The target was an FAD-binding FR-type domain-containing protein from Pseudomonadota.

Target sequence: MAKPTPRVLEVIGTRYITPNMCRVTLGGAGMVDFPIDQESAYIKLMFPQDADSRPLMRTYTVSVQREDAIDVDFALHETEGPASAWARNAQVGNQILIGGPGPKKAH

Starting nanobody, numbered sequentially along the chain: QVQLVESGGGLVRTGGSLRLSCAASGSNIFIVLTKWYRQAPGLQREWIATIWYGYPDKYASSVEGRFTGSRENEETVYLYLNNLEPEDTAVYYCEVFIFSTEASYWGQGTQVTVSS

Modelled complex:
Amino acid sequence: MAKPTPRVLEVIGTRYITPNMCRVTLGGAGMVDFPIDQESAYIKLMFPQDADSRPLMRTYTVSVQREDAIDVDFALHETEGPASAWARNAQVGNQILIGGPGPKKAH
Amino acid sequence: QVQLVESGGGLVRTGGSLRLSCAASGSNIFIVLTKWYRQAPGLQREWIATIWYGYPDKYASSVEGRFTGSRENEETVYLYLNNLEPEDTAVYYCEVFIFSTEASYWGQGTQVTVSS
């Protein structure tokens, strides 16, 4: 059984699709060999934290799949955790580690 | 089962160098994050370095420029200690976060002693 390998993706764009929903577009060299037809698939994002904290892993979905990129949507709330904080502050060139894609709902 | 072993400590003179090793073994090992800590007797544990897969490494100001981490492969990370000083004397620990288990593991520590 092949060992799963995490991917390093790069923020290539962000935009607010509503005032409290940020869409982050992830691309870069880590998209090599990313499977096709993965809209709605689960992915795990690994967020860095303080030096003394363990990393946070959170499950998200591929909202839109592009040829060499995916969009991930982040709900932003007043009392946010590390994932929402990361998305609020994401800029082009920032990197994030992901696992997956995993299973998705049947068509 | 995951097993984690630090090694490479020892006795060295001021200005010397050592290479510490943090190696994990078991099934499905992929280290995504290694944190290095040290603790001298009677002092609090001090974070000194974070070595990522895919992110820039980070160092505490007390060691930046002297210590350098490197990822050897998915199962082993090194910490190169250069220009050592007596205040670097401590037990050095690594904590690794493994992707498949989504959990962290600690080693037992390796002693570094820097003599005048």

None of these binders was made or assayed, so all structures and binding outcomes are computed predictions.

Step 1 combined K35I in CDR1 with A103E in CDR3. K35 had hydrogen-bonded to the backbone of target A51 and S53, while A103 had no steady contact. The variant was predicted to bind more tightly and became the best design so far. I35 rested against target D52 and S53, and binder Y37 gained a hydrogen bond to the D52 backbone, while E103 made no lasting contact. The shorter, uncharged isoleucine may have let this target loop settle closer, although neither mutation was tried alone.

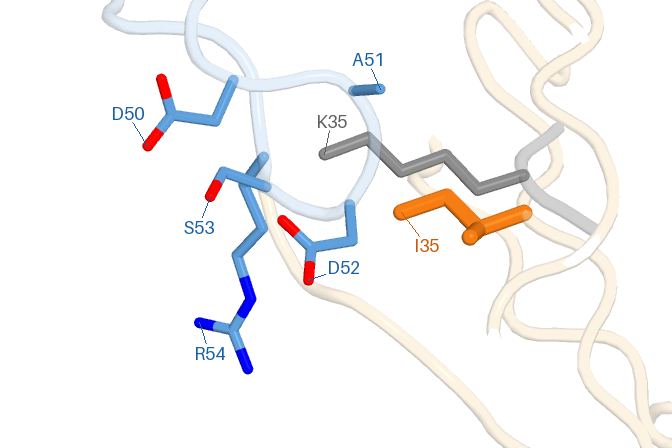
K35I beside target residues D50 to R54, with the old side chain in gray, the new one in orange and the target in blue. Each close-up shows one of several predicted models, with close polar atoms joined by dashes; a bond that most other predictions lack is treated as absent in the text.

Step 2 introduced Y53N in CDR2 and F97I in CDR3. Y53 had lain against target P6, V8 and L97, and F97 against target R54, P55 and M57. Predicted binding was far weaker, and the pair was discarded. The binder could not be placed reliably on the target, plausibly because aromatic rings had been removed from separate, largely nonpolar patches.

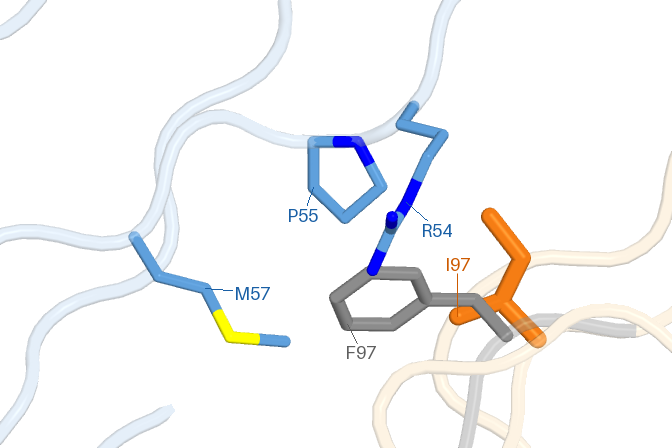
F97I with target R54, P55 and M57.

Step 3 made the single mutation Y55F in CDR2. The tyrosine had hydrogen-bonded to the backbone of target M46 and L97 and touched P48, I96 and L97. The change was computed to be unfavorable and was dropped. F55 contacted target Q95, I96 and L97 but lost P48 and the hydrogen bonds. Phenylalanine lacks only the hydroxyl, so that group probably anchored the ring to the target's exposed backbone.

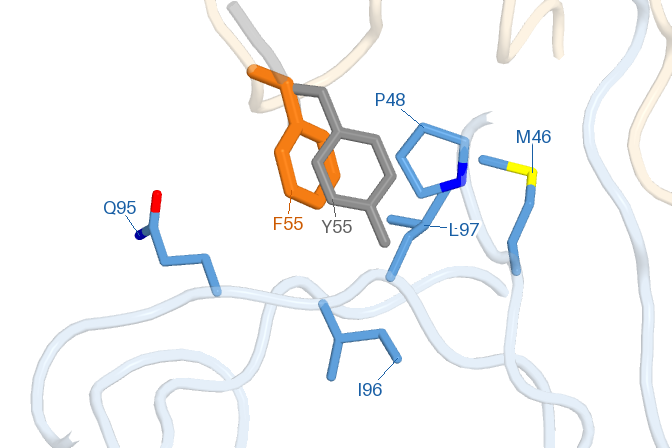
Y55F among target M46, P48, Q95, I96 and L97.

Step 4 paired F30I in CDR1, where the ring had covered target T5 and P6, with Y53R, at the position touching target P6, V8 and L97. Together they were expected to hurt considerably, and neither was kept. I30 retained only P6 and R53 only L97, while binder Y55 lost its hydrogen bond to target M46. A smaller branched residue and a flexible charged one probably covered this surface less well than the rings had.

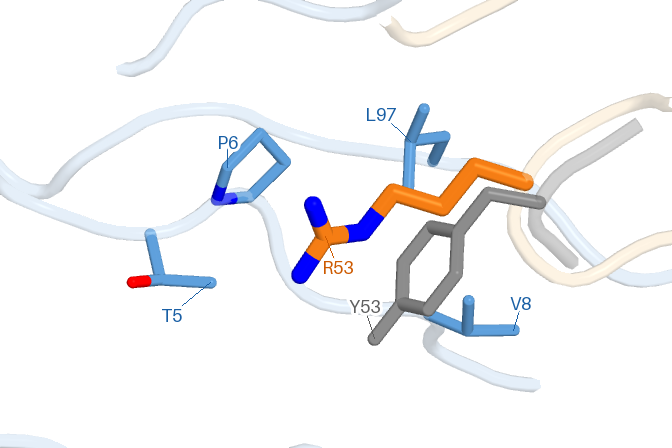
Y53R with target T5, P6, V8 and L97.

In step 5, W52V in CDR2 accompanied F97W. W52 had sat against target P48 and P55, and F97 against target R54, P55 and M57. This variant was predicted to bind much more weakly and was set aside. V52 only grazed target M46, W97 kept P55 and M57, and binder Y37 lost its bond to target D52. Valine was probably too small to span the prolines, and a new salt bridge from binder E95 to target R54 did not rescue the pair.

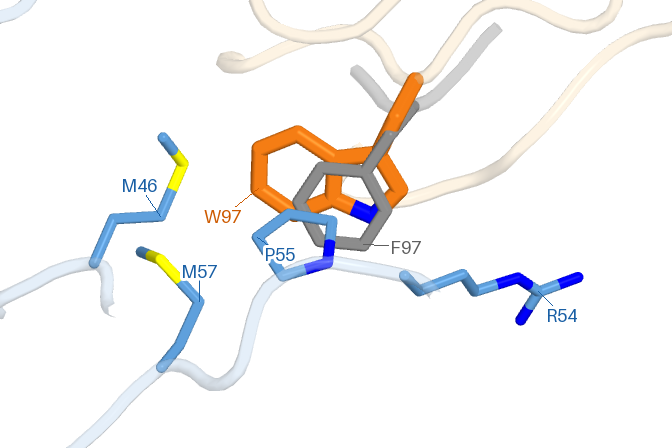
F97W with target M46, R54, P55 and M57.

Step 6 introduced G54R in CDR2 and F99W in CDR3. G54 had scarcely reached target V8 and Q95, whereas F99 had contacted target P4, T5, P6, M46, M57 and G99. The result was predicted to bind far more tightly and became the best design so far. The binder's new R54 lay against target V8 and L97. W99 gave up P4 but added target L97 and I98, and binder W52 and Y55 both gained side-chain contact with target M46. The larger residues probably buried more nonpolar surface, though their separate shares were unknown.

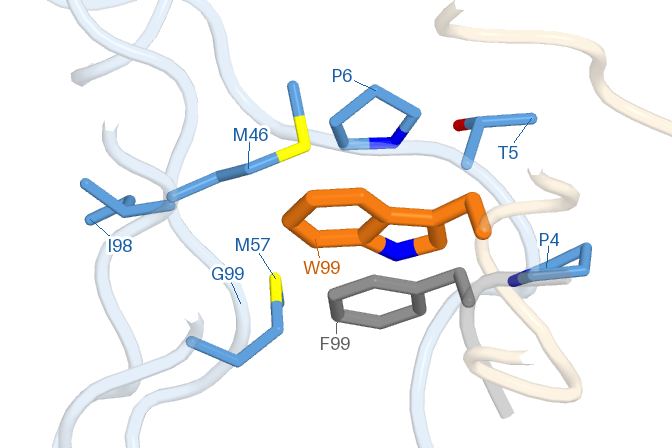
F99W amid target P4, T5, P6, M46, M57, I98 and G99.

Step 7 changed one CDR1 residue, L33Q, where leucine had leaned on target R54 and P55. The mutation was expected to help, and it joined the best design so far. Q33 replaced those contacts with a hydrogen bond to the backbone of target S53. An amide apparently suited this loop, with its accessible backbone, better than a hydrocarbon side chain did.

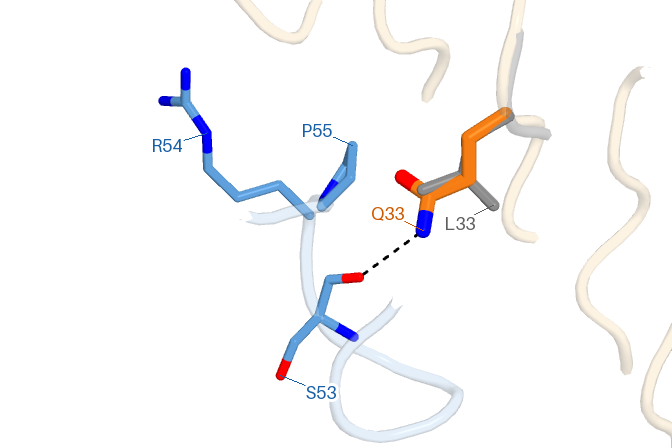
L33Q beside target S53, R54 and P55.

Step 8 combined F97Y and E103G. F97 had contacted target R54, P55 and M57, and E103 by then formed a salt bridge with target R54. Predicted binding was essentially unchanged, and the pair was not adopted. Y97 kept R54 and P55 but not M57, while G103 hardly reached R54. Unless the effects canceled, the salt bridge contributed little, as is common for ion pairs exposed to water.

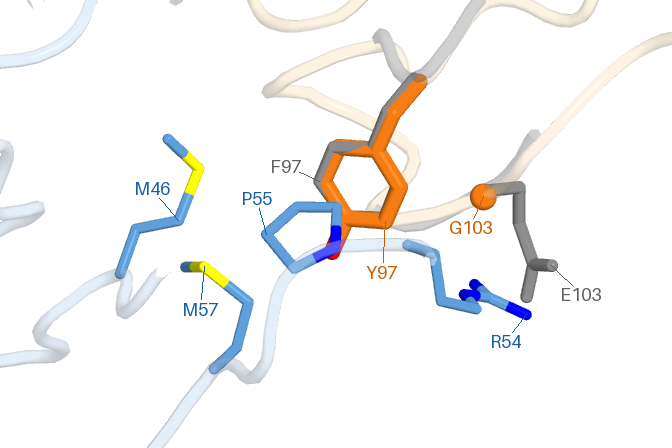
F97Y and E103G with target M46, R54, P55 and M57.

Step 9 brought together Q33L and Y55W. Q33 had bonded to the backbone of target S53, while Y55 had bonded to that of target M46 and L97 and also touched P48 and I96. The combination was computed to be unfavorable and was not retained. L33 returned to target R54 and P55, and W55 touched only P48. Undoing step 7 could account for some or all of the decline, but the bulkier indole also failed to reproduce the tyrosine's hydrogen bonds.

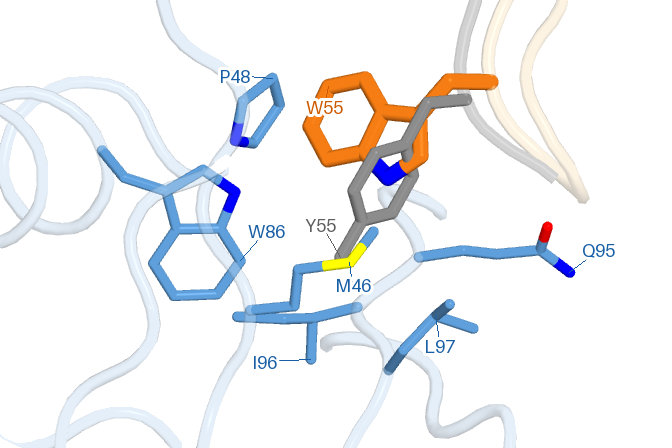
Y55W with target M46, P48, W86, Q95, I96 and L97.

Step 10 applied V32R in CDR1 together with Y53W. V32 had nestled against target M46 and L97, and Y53 against target P6, V8 and L97. The variant was predicted to bind far more weakly and was discarded. No dependable binding arrangement emerged. Placing a long, charged arginine against methionine and leucine was a plausible cause, although the larger ring at position 53 may also have crowded the site.

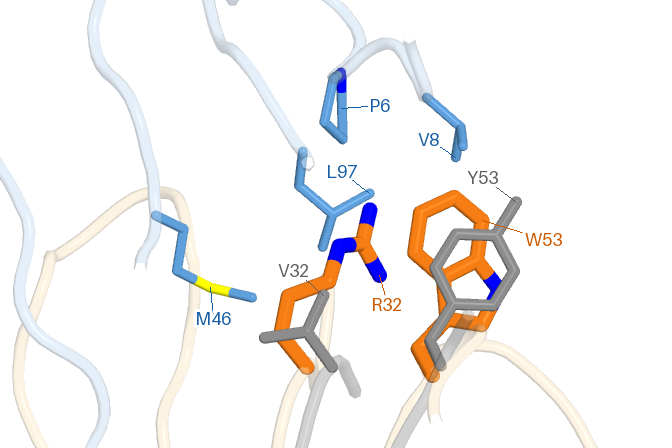
V32R and Y53W with target P6, V8, M46 and L97.

Step 11 joined T50F in CDR2 with F97D. T50 had hydrogen-bonded to the backbone of target A51, and F97 had covered target R54, P55 and M57. The pair was computed to be strongly unfavorable and was dropped. The binder's position on the target was again uncertain. Phenylalanine could not supply the threonine's hydrogen bond, and aspartate would have set a charge beside proline and methionine, so either could have been responsible.

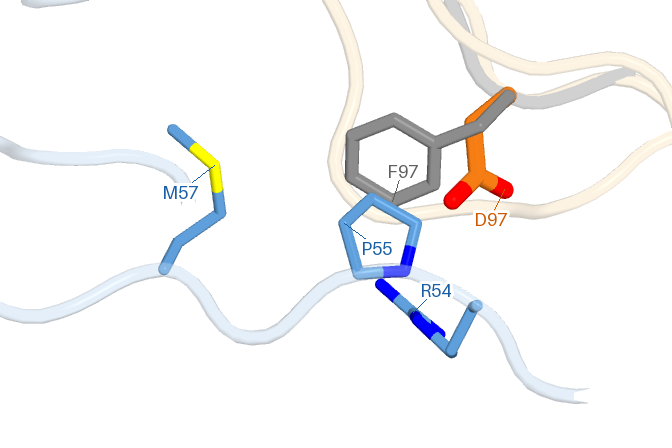
F97D with target R54, P55 and M57, shown by laying the variant onto the earlier design's pose.

Step 12 examined F97W alone, at the position contacting target R54, P55 and M57. It was expected neither to help nor to hurt appreciably, and F97 stayed. W97 kept those partners and added target M46, but binder Y55 lost its hydrogen bond to M46 and binder I35 lost contact with target S53. These changes may have balanced out. The tolerance for tryptophan also pointed to W52V as the likelier problem in step 5, albeit in an earlier design.

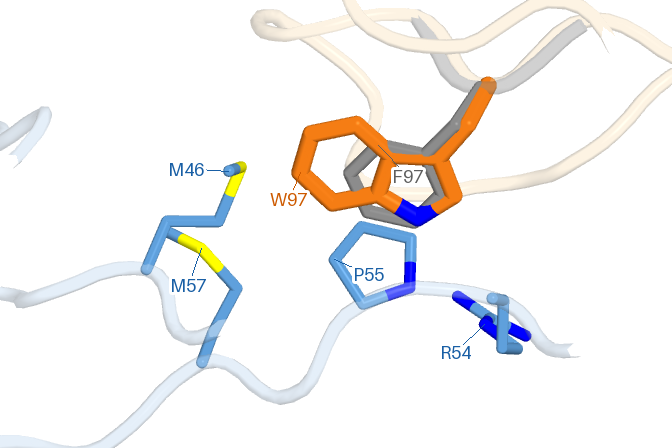
F97W on its own, with target M46, R54, P55 and M57.

Step 13 combined Q33I with F97W, replacing the glutamine bonded to target S53 and the ring against target R54, P55 and M57. The variant was predicted to bind more weakly and was not kept. I33 touched target M46 and P55, W97 touched those and M57, and the backbone bonds to target S53 and D52 disappeared. Because F97W alone had been neutral, Q33I was the probable cause, consistent with a preference for hydrogen bonding at position 33.

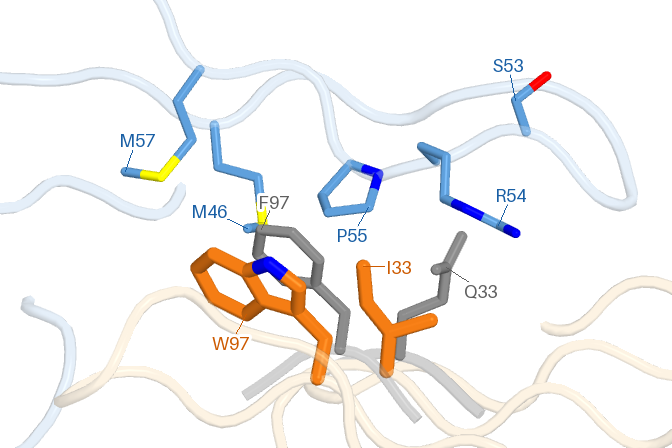
F97W and Q33I with target M46, S53, R54, P55 and M57.

Step 14 paired N28A in CDR1 with F97Y. N28 had rested on target P4, and F97 on target R54, P55 and M57. Computed binding stayed about level, and the best design so far was unchanged. A28 only brushed P4, and Y97 again held R54 and P55 without M57. The P4 contact therefore seemed dispensable, and position 97 appeared to accept different aromatic rings.

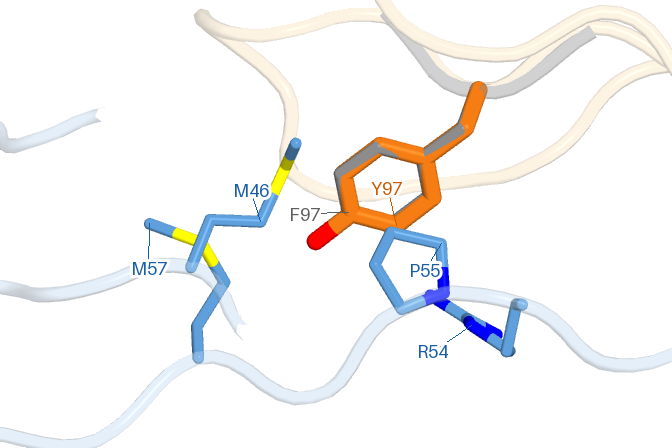
F97Y with target M46, R54, P55 and M57.

Step 15 introduced N28Y and W99L. N28 had touched target P4, while W99 had spanned target T5, P6, M46, M57, L97, I98 and G99. The mutations were expected to hurt and were left out. Y28 reached target K3 and P4, and binder E75 formed a salt bridge with K3, but L99 contacted only P4, T5 and P6. Gains near the target's N-terminus probably could not offset withdrawal from its hydrophobic strands.

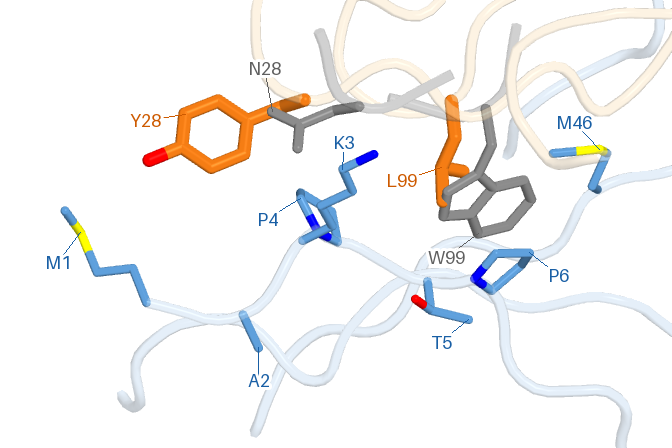
W99L and N28Y with target residues M1 to P6 and M46.

In step 16, Y53K was combined with S104Y in CDR3. Y53 had covered target P6, V8 and L97, whereas S104 had only skimmed target R54. Much weaker binding was predicted, and both were dropped. Y104 lay against target R54 and bonded to the backbone of S53 and R54, but K53 retained only L97, and binder Y37 lost its bond to target D52. Like arginine in step 4, lysine seemed a poor match for the nonpolar patch, although Y104 may also have disturbed the target loop.

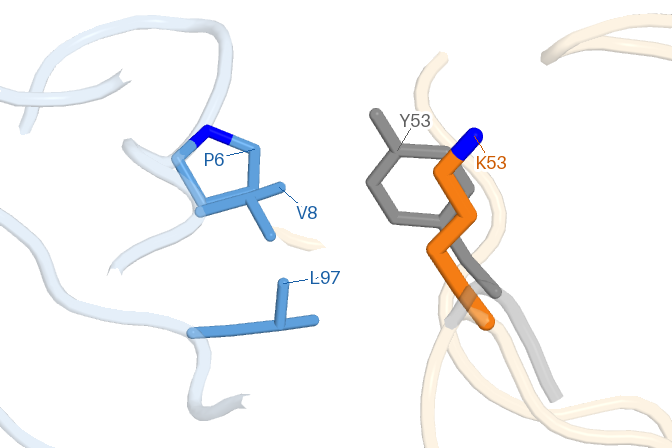
Y53K with target P6, V8 and L97.

Step 17 made the conservative mutations V32L and E103D. V32 had touched target M46 and L97, and E103 had paired with target R54. The combination was computed to be unfavorable and was not carried forward. D103 preserved the salt bridge, but L32 lost L97, and neighboring binder residues Y53, R54 and Y55 each lost a target interaction. Although binder W99 gained hydrogen bonds to target K3 and P4, the longer leucine may have nudged CDR2 out of place.

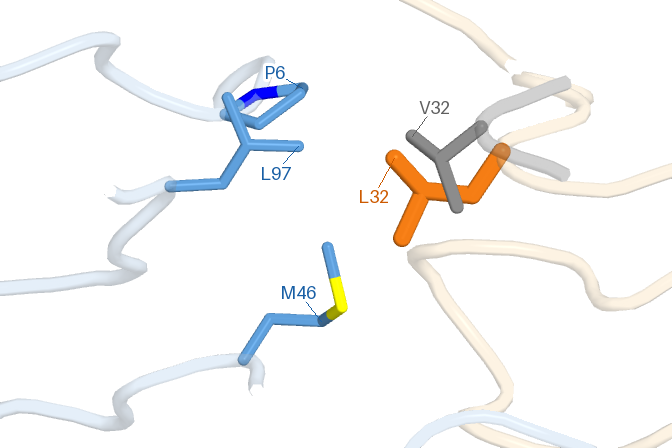
V32L with target P6, M46 and L97.

Step 18 introduced W52D and Y55S. W52 had contacted target M46, P48 and P55, while Y55 had touched target M46, P48, I96 and L97 and bonded to their strands' backbone. The variant was predicted to bind far more weakly and was discarded. Neither new residue held a steady contact, and binder R54 lost target L97. Short polar side chains probably left the hydrophobic surface uncovered, with the serine hydroxyl unable to reach the target backbone.

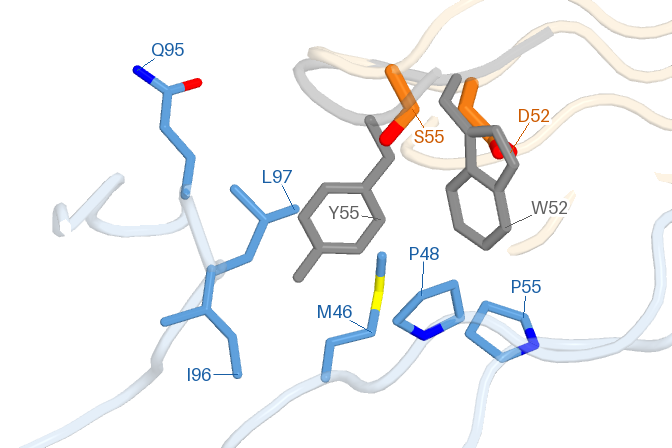
Y55S and W52D with target M46, P48, P55, Q95, I96 and L97.

The best design overall came from step 7 and carried L33Q, K35I, G54R, F99W and A103E. It was predicted to bind far more tightly than the starting nanobody, with a confidently modelled interface.

Final sequence: QVQLVESGGGLVRTGGSLRLSCAASGSNIFIVQTIWYRQAPGLQREWIATIWYRYPDKYASSVEGRFTGSRENEETVYLYLNNLEPEDTAVYYCEVFIWSTEESYWGQGTQVTVSS

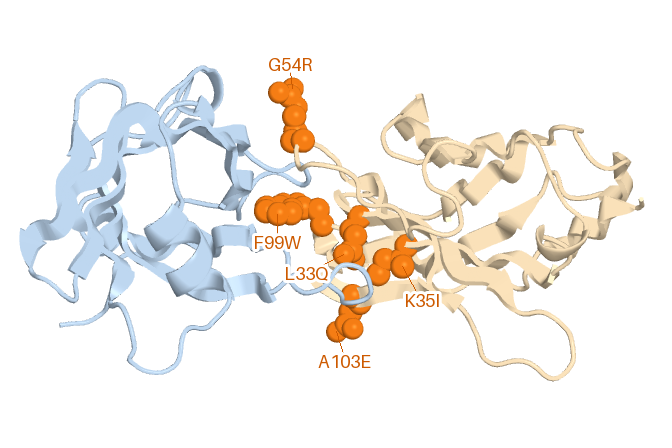
The whole final complex, with the target in pale blue, the binder in pale orange and side chains that differ from the start as orange spheres.

Against this target, the predictions favored broad aromatic coverage of the surface formed by P6, V8, M46, P48, P55, M57 and L97. Binder W52, Y53, Y55 and W99 supplied much of it, supported by F30, a compact V32 and R54 lying across target V8 and L97. Binder position 97 accepted phenylalanine, tyrosine or tryptophan. Hydrogen bonds to the target backbone were also favored, most clearly from Y55 to M46 and L97 and from Q33 to S53. Binder I35, Y37 and T50 lined the same target loop at A51 to S53, while E102 paired with target K44 but was never varied. Binder N28 and E103 appeared less important.

The predictions argued against removing the Y55 hydroxyl, making position 33 hydrophobic, enlarging V32, replacing Y53, or putting smaller aliphatic or charged residues at positions 52, 97 and 99. Apart from those at positions 33 and 55, these cautions rested on paired mutations and were correspondingly less certain.